The target was a DUF1905 domain-containing protein from Actinomycetes.

Target sequence: MDVDFEARLRLWDARKHDSWTFVDLPTDLADEIADAAEGVSRGFGSVRVEATIGTTTWRTSIFPGAETYVLPIKAAVRRRESVEAGDVARVRLRLVDVDGPA

Starting nanobody, numbered sequentially along the chain: EVQLVESGGGLVQAGGSLRLSCAASGFTFSDIDYYWYRQAPGKEREWVAAIFEDGFTFYADSVKGRFTISRDNSKNTVYLQMNSLKPEDTAVYYCNVEDFSAKGTTLDYWGQGTQVTVSS

Structure prediction before any mutation:
């Protein structure tokens, strides 16, 4: 399953500039991802993904947040793509734990 | 190669605390994310907590505020401090490791698990 969306990078704690950086997934995509991940993930809740921003692709997980999944954006990715909290990024996710054609 | 050994489980009264440990060995990379999962009898395995190689932590809503994940990279060990335990926390707890540096080959390792039983 591949999904593509725009999201604003945000600080985990907006009161701390050096806080960790995330994007929230659109809520309609969260429902689709939860359905696609049913029965094929390493455990209920988190979903293993391959994420792409710009030219950088990395493996990570999305985690259930308060209202939707959150995707952490690792510091190495942010440096390579010259993005930071406050920027809007085009994000592509491929679910690697979904037992599709593999 | 990679081996994960969980310890620290046991029987505890509701409201009590336990500290789980997971010792990892046999890997040569520093970019390791640790996860805790749990599985109650007759239920699907569920994610509990994660700690990334850069120290950032995530928690399932059902444990947030009660459980704390931490790591000691000098010992290649991850911990789960479980406070204010409830009977609903009764499960086998599993440690899981993802090796981010293994491009194209994500290595997914699991421990044998440690039983936690919370009596009312």

All structures and effects here were computed predictions, and no binding was measured.

## Mutant 1

Introducing F to Y at position 52, F to T at 56 and F to V at 100 gave a decline in predicted binding. In the parent, F52 had packed against target F63 and P72, F56 against target W12, W20 and F22, and F100 against target W58 and K74. The mutant could not be placed reliably, so no single replacement could be blamed.

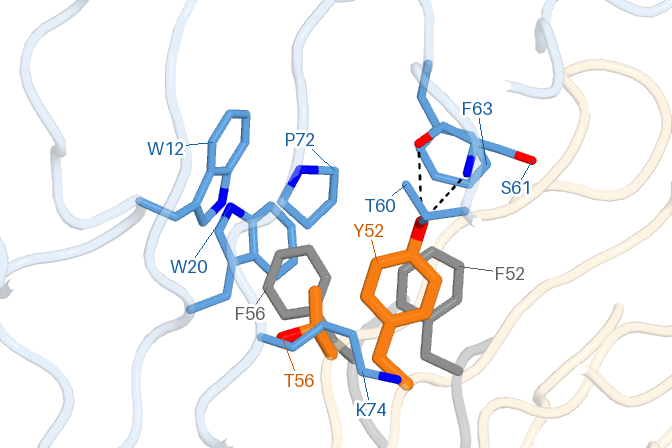
F to Y at 52 and F to T at 56 near target W12, W20, F63 and P72, with old side chains gray, new ones orange and target residues blue. These views use one predicted model apiece and draw its polar contacts as dashes; the description keeps to bonds found in a majority of the models.

## Mutant 2

Set against the parent, the mutant with Y to I at position 35 and F to M at 52 was predicted to bind less well. Y35 in CDR1 had hydrogen-bonded to target S61 and, like F52, rested on target F63. Isoleucine cannot form that bond, which may have mattered, but the modelled complex was too uncertain to tell.

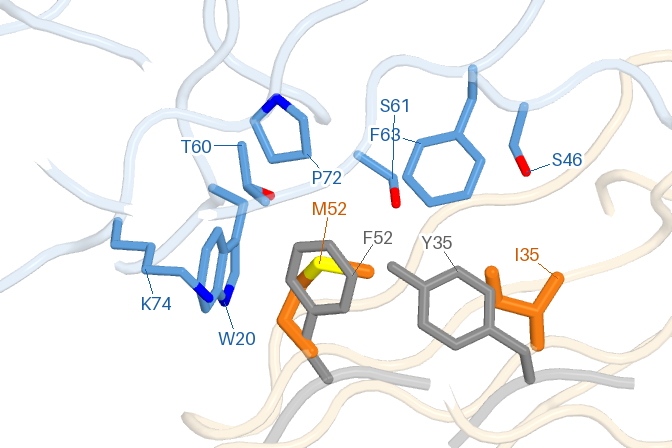
Y to I at 35 and F to M at 52 near target S61, F63 and P72.

## Mutant 3

Engineered into the parent, D to T at position 33 and D to E at 108 preserved predicted binding. T33 gave up the salt bridge to target K74, while the longer E108 in CDR3 kept its bridge to target R42 and added one to R48. Loss and gain may have offset each other. Neither replacement was kept.

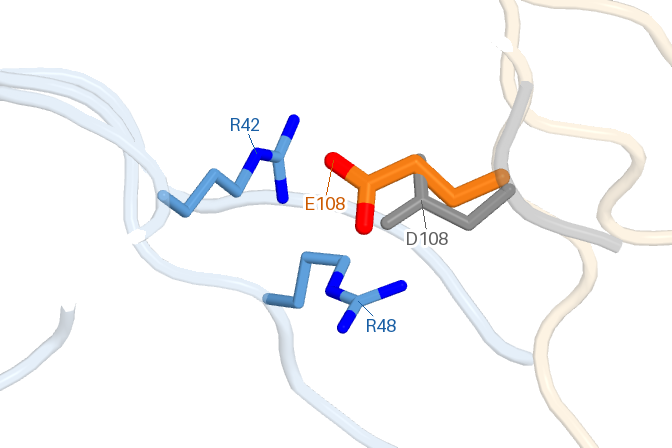
D to E at 108 with target R42 and R48.

## Mutant 4

Replacing F with Y at position 100 and D with M at 108 lowered predicted binding. The pair added a hydroxyl to the ring that had lain against target W58 and K74, and removed the charge that had paired with target R42. Either could have been costly, and no dependable binding position emerged.

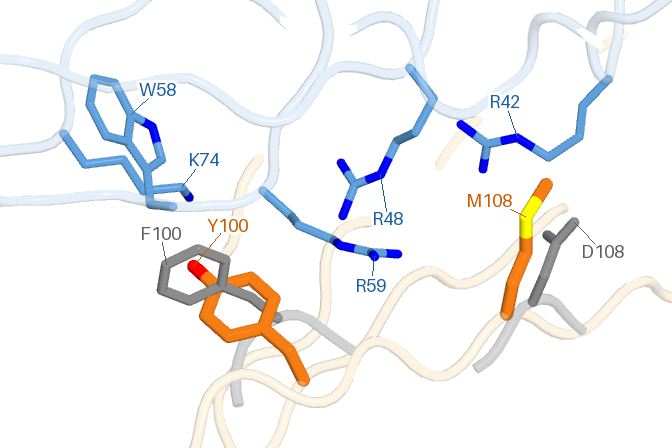
F to Y at 100 and D to M at 108, laid onto the parent's pose, near target R42, W58 and K74.

## Mutant 5

The mutant with E to Q at position 53, F to Y at 56 and E to Q at 98 fell below the parent in predicted binding. E53 had made no stable contact, F56 had sat among target aromatics, and E98 had formed a salt bridge with target R48. The mutant's placement was uncertain, leaving the cause unresolved.

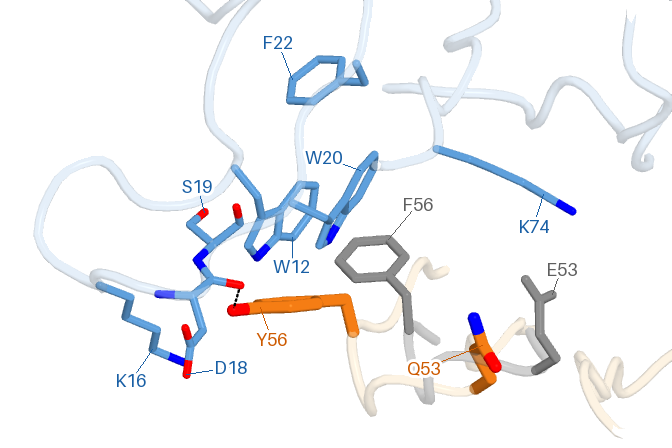
E to Q at 53 and F to Y at 56 near target W12, W20 and F22.

## Mutant 6

Built into CDR2, F to L at position 52 and D to K at 54 greatly tightened predicted binding. L52 retained the packing on target F63 and P72 and also reached W20. K54 lay against target W20, as the aspartate had. Leucine may have fitted better between the rings, and lysine's long, positively charged side chain generally suits a tryptophan face, but neither was tested alone.

The framework contacts shifted too, with binder Y37 leaving target R42 and G43 for V98. This mutant became the parent.

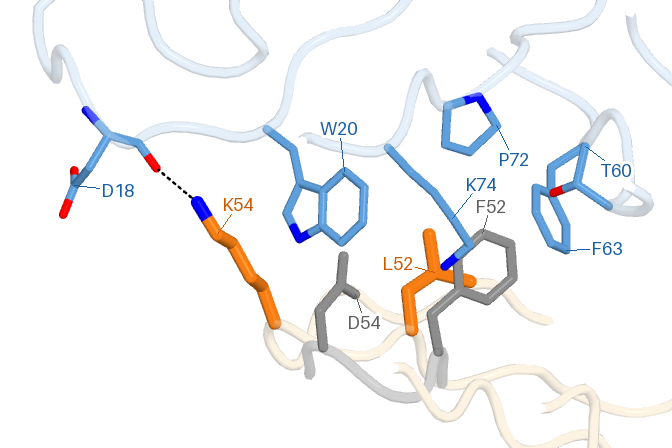
F to L at 52 and D to K at 54 near target W20, F63 and P72.

## Mutant 7

Introducing F to I at position 58 brought a large decline in predicted binding. F58 in CDR2 had spanned target F22, F63 and V70, whereas I58 reached only F63. The hydrogen bond from binder Y35 to target S61 also disappeared. A smaller, branched side chain apparently could not cover this hydrophobic patch, and the parent was retained.

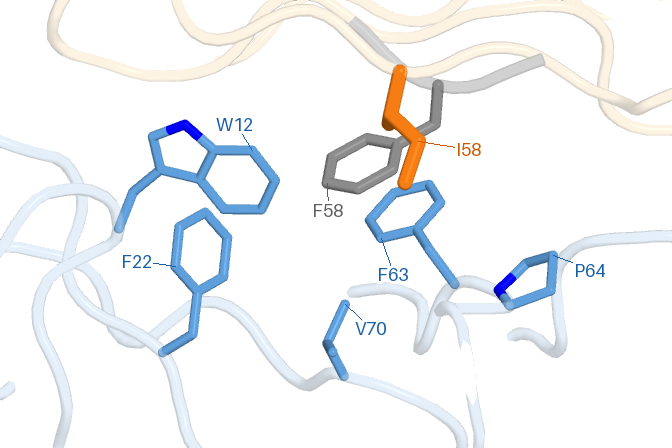
F to I at 58 near target F22, F63 and V70.

## Mutant 8

Compared with the parent, the mutant with T to Q at position 106 was indistinguishable in predicted binding. T106 in CDR3 had packed on target R59 and hydrogen-bonded to its backbone, while Q106 made no lasting contact. That interaction therefore seemed to contribute little. The replacement was not carried forward.

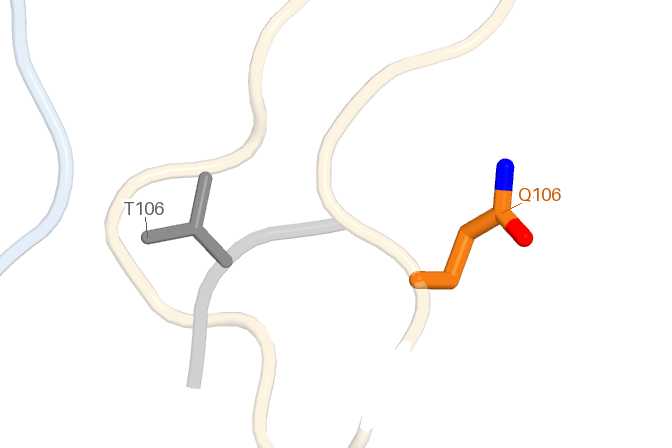
T to Q at 106, with the old binder laid onto the new pose and no target residue close enough to draw.

## Mutant 9

Placed in the parent, F to V at position 58 sharply loosened predicted binding. Like isoleucine, valine held on to target F63 but lost F22 and V70, and binder Y37 lost its hydrogen bond to target R48. Hydrophobicity alone appeared insufficient here without the reach and flat face of the ring.

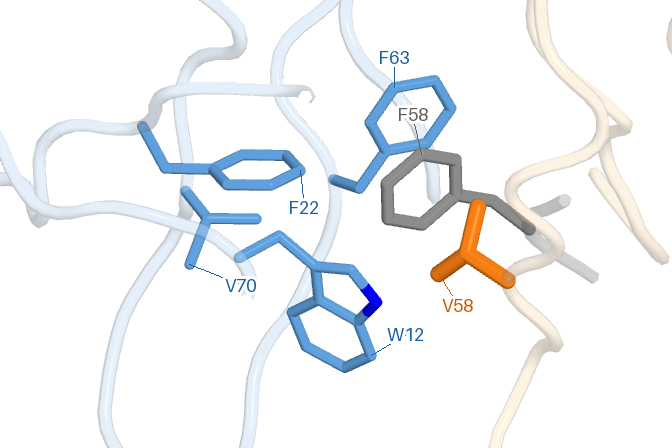
F to V at 58 near target F22, F63 and V70.

## Mutant 10

Changing D to E at position 33 produced a decline in predicted binding. E33 kept the salt bridge to target K74 and added packing and a hydrogen bond with target T60. Elsewhere, binder Y37 lost target V98, and binder T106 lost its bond to the target R59 backbone. The longer acid may have nudged the binder out of position, though the contacts did not clearly explain the result.

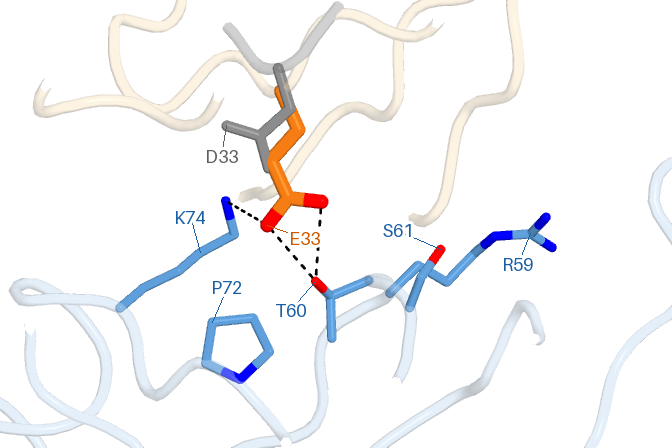
D to E at 33 with target T60 and K74.

## Mutant 11

The mutant with F to L at position 56, E to L at 98 and F to L at 100 was predicted to be superior to the parent in binding. L56 kept the packing on target W12 and W20. L98 gave up the salt bridge to target R48 but still packed on R48 and R59, and added T60. L100 stayed on target W58 and K74 while losing A76 and V77, and binder D108 gained a salt bridge to target R59.

Leucine at 98 plausibly suited the nonpolar stems of the arginines, although the gain belonged to the three replacements together. All were carried forward in the new parent.

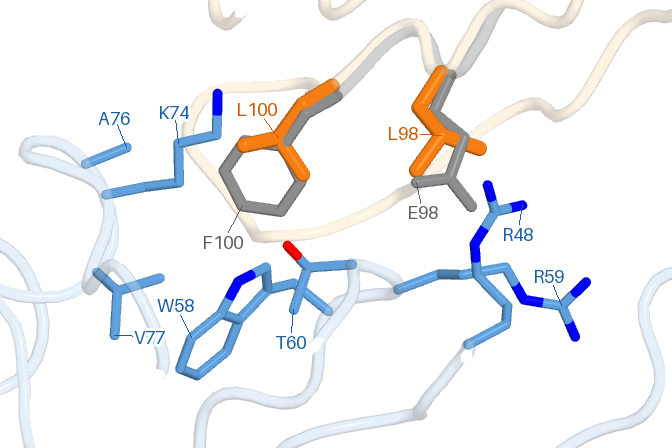
E to L at 98 and F to L at 100 near target R48, W58, R59 and K74.

## Mutant 12

Engineered into CDR2, G to N at position 55 tightened predicted binding. Both glycine and asparagine only grazed target W20, but the neighbors gained hydrogen bonds: binder E53 to the backbone of target A75, and the backbone of binder K54 to target W20. Binder Y35 also regained packing on target R48. Asparagine may have acted indirectly by settling the loop's turn. This mutant became the parent.

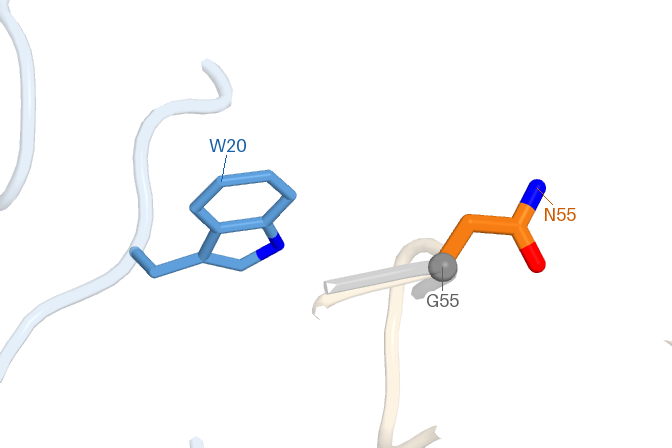
G to N at 55 beside target W20.

## Mutant 13

Introducing Y to T at position 35 led to a drop in predicted binding. Y35 had packed on target R48, S61 and F63 and hydrogen-bonded to S61, whereas T35 only brushed R48. The newly gained bonds from binder E53 and K54 were lost as well. Threonine retained a hydroxyl but was probably too short to use it here.

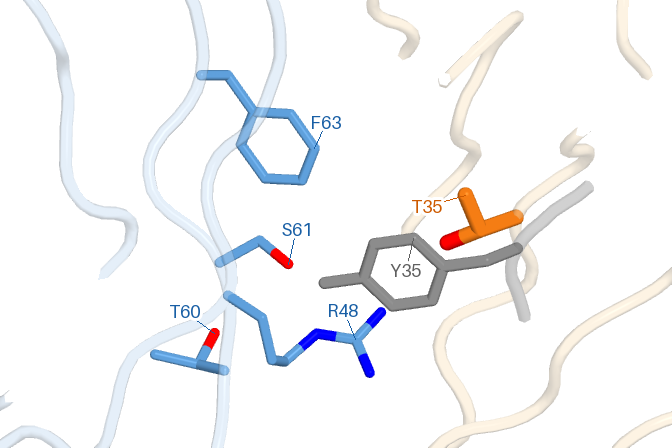
Y to T at 35 near target R48, S61 and F63.

## Mutant 14

Set against the parent, the mutant with F to N at position 58 and G to H at 104 was inferior in predicted binding. F58 had covered target F63, V70 and P72, and N58 kept only F63. H104 in CDR3 lost the glycine's marginal contact with target T57. The earlier single replacements pointed to position 58 as the likelier cause, though it was not isolated here.

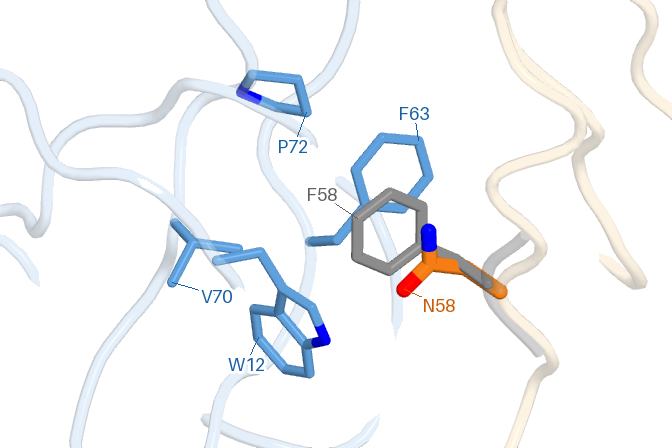
F to N at 58 near target F63, V70 and P72.

## Mutant 15

Together, A to V at position 50, L to I at 56 and N to W at 96 loosened predicted binding. V50 remained on target F63, and I56 stayed on target W20 while exchanging P72 for W12. W96 packed against target R48 in place of the asparagine's hydrogen bond, and binder Y35 and Y37 lost their own holds on R48. The bulky ring may have disturbed that arrangement, but the other replacements could have contributed.

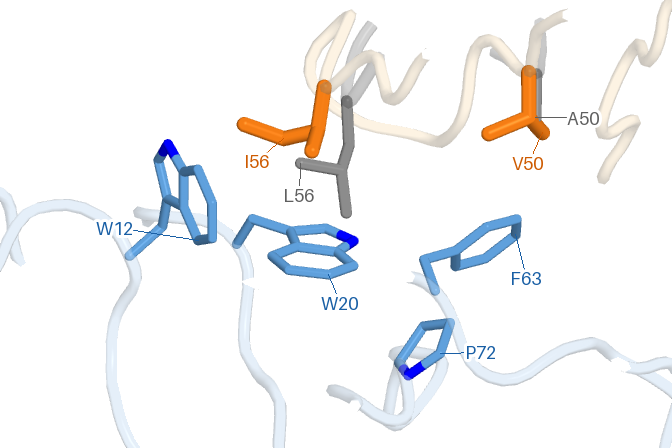
A to V at 50 and L to I at 56 near target W12, W20, F63 and P72.

## Mutant 16

Introducing D to E at position 31 and Y to P at 35 reduced predicted binding. E31 in CDR1 traded the salt bridge with target K74 for hydrogen bonds to the backbone of target A75 and A76. P35 scarcely reached target R48 and lost S61 and F63. This resembled the threonine mutant and suggested that the missing tyrosine mattered, although proline might also have distorted the strand.

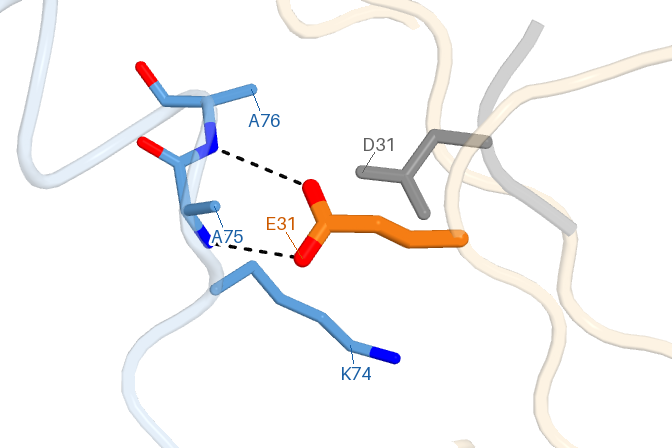
D to E at 31 with target K74, A75 and A76.

## Mutant 17

The mutant with D to L at position 33 was computed to bind less well than the parent. The salt bridge to target K74 disappeared, and L33 made only glancing contact with target T60 and F63. Binder E53 and K54 also lost their bonds to target A75 and W20. Leucine seemed to offer too little in exchange for the charge, although threonine had been tolerated here in an earlier parent, alongside E108.

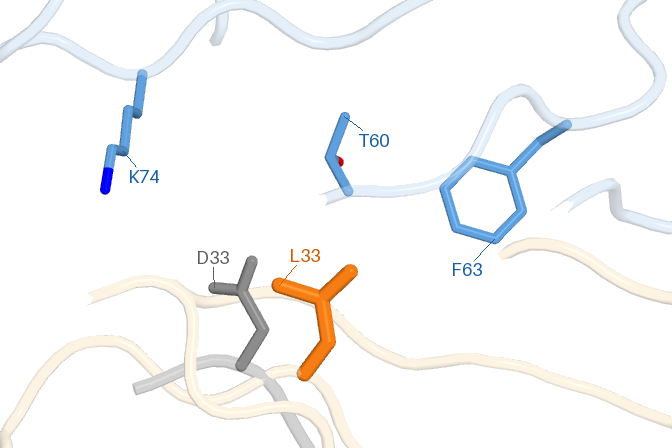
D to L at 33 near target T60, F63 and K74.

## Mutant 18

Built into the parent, N to I at position 96 greatly loosened predicted binding. N96, at the base of CDR3, had hydrogen-bonded to target R48, while I96 made no stable contact. Binder Y35 and Y37 also lost R48, as in the mutant carrying tryptophan here, and binder D31 lost its salt bridge to target K74. The small polar amide probably helped hold the arginine where the tyrosines could engage it.

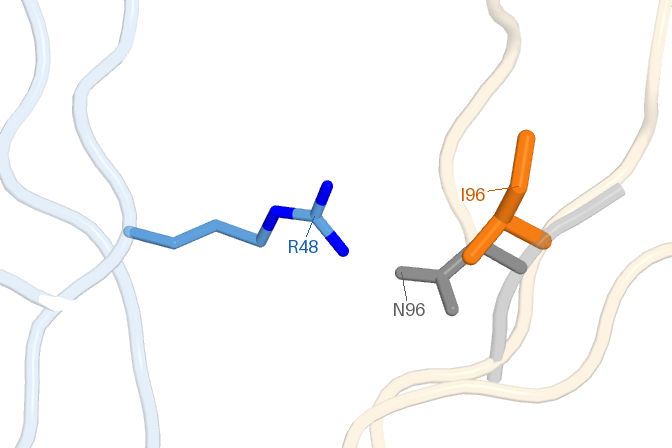
N to I at 96 beside target R48.

## Final design

Mutant 12 was the best design overall, with a confidently modelled interface and far better predicted binding than the start. It carried F to L at positions 52, 56 and 100, D to K at 54, G to N at 55 and E to L at 98.

Final sequence: EVQLVESGGGLVQAGGSLRLSCAASGFTFSDIDYYWYRQAPGKEREWVAAILEKNLTFYADSVKGRFTISRDNSKNTVYLQMNSLKPEDTAVYYCNVLDLSAKGTTLDYWGQGTQVTVSS

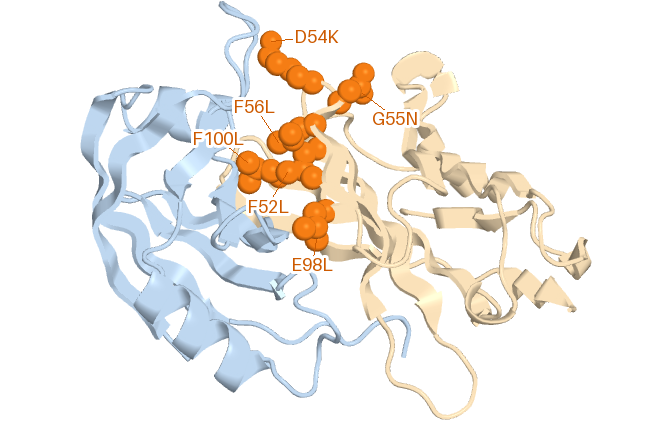
The final complex, with the target pale blue, the binder pale orange and side chains that differ from the start as orange spheres.

## What the target wanted

The predictions favored large aromatics at binder positions 35 and 58: a tyrosine to span target R48, S61 and F63, and a phenylalanine to cover target F63, V70 and P72. They also favored a small hydrogen-bonding residue at 96, where asparagine joined binder Y37 in holding target R48. At 33, a short acid facing target K74 did better than glutamate or leucine.

Around target W20 and P72, the preferred CDR2 had leucines at 52 and 56, lysine at 54 and asparagine at 55. In CDR3, leucines at 98 and 100 lay along target R48, R59, W58 and K74, with an acid at 108 pairing with the arginines. Of these, only the asparagine was shown to help on its own, while the side chain at 106 appeared to matter little.

The replacements to avoid, by these predictions, were smaller side chains at 35 or 58, hydrophobic ones at 96, and a longer acid or a leucine at 33.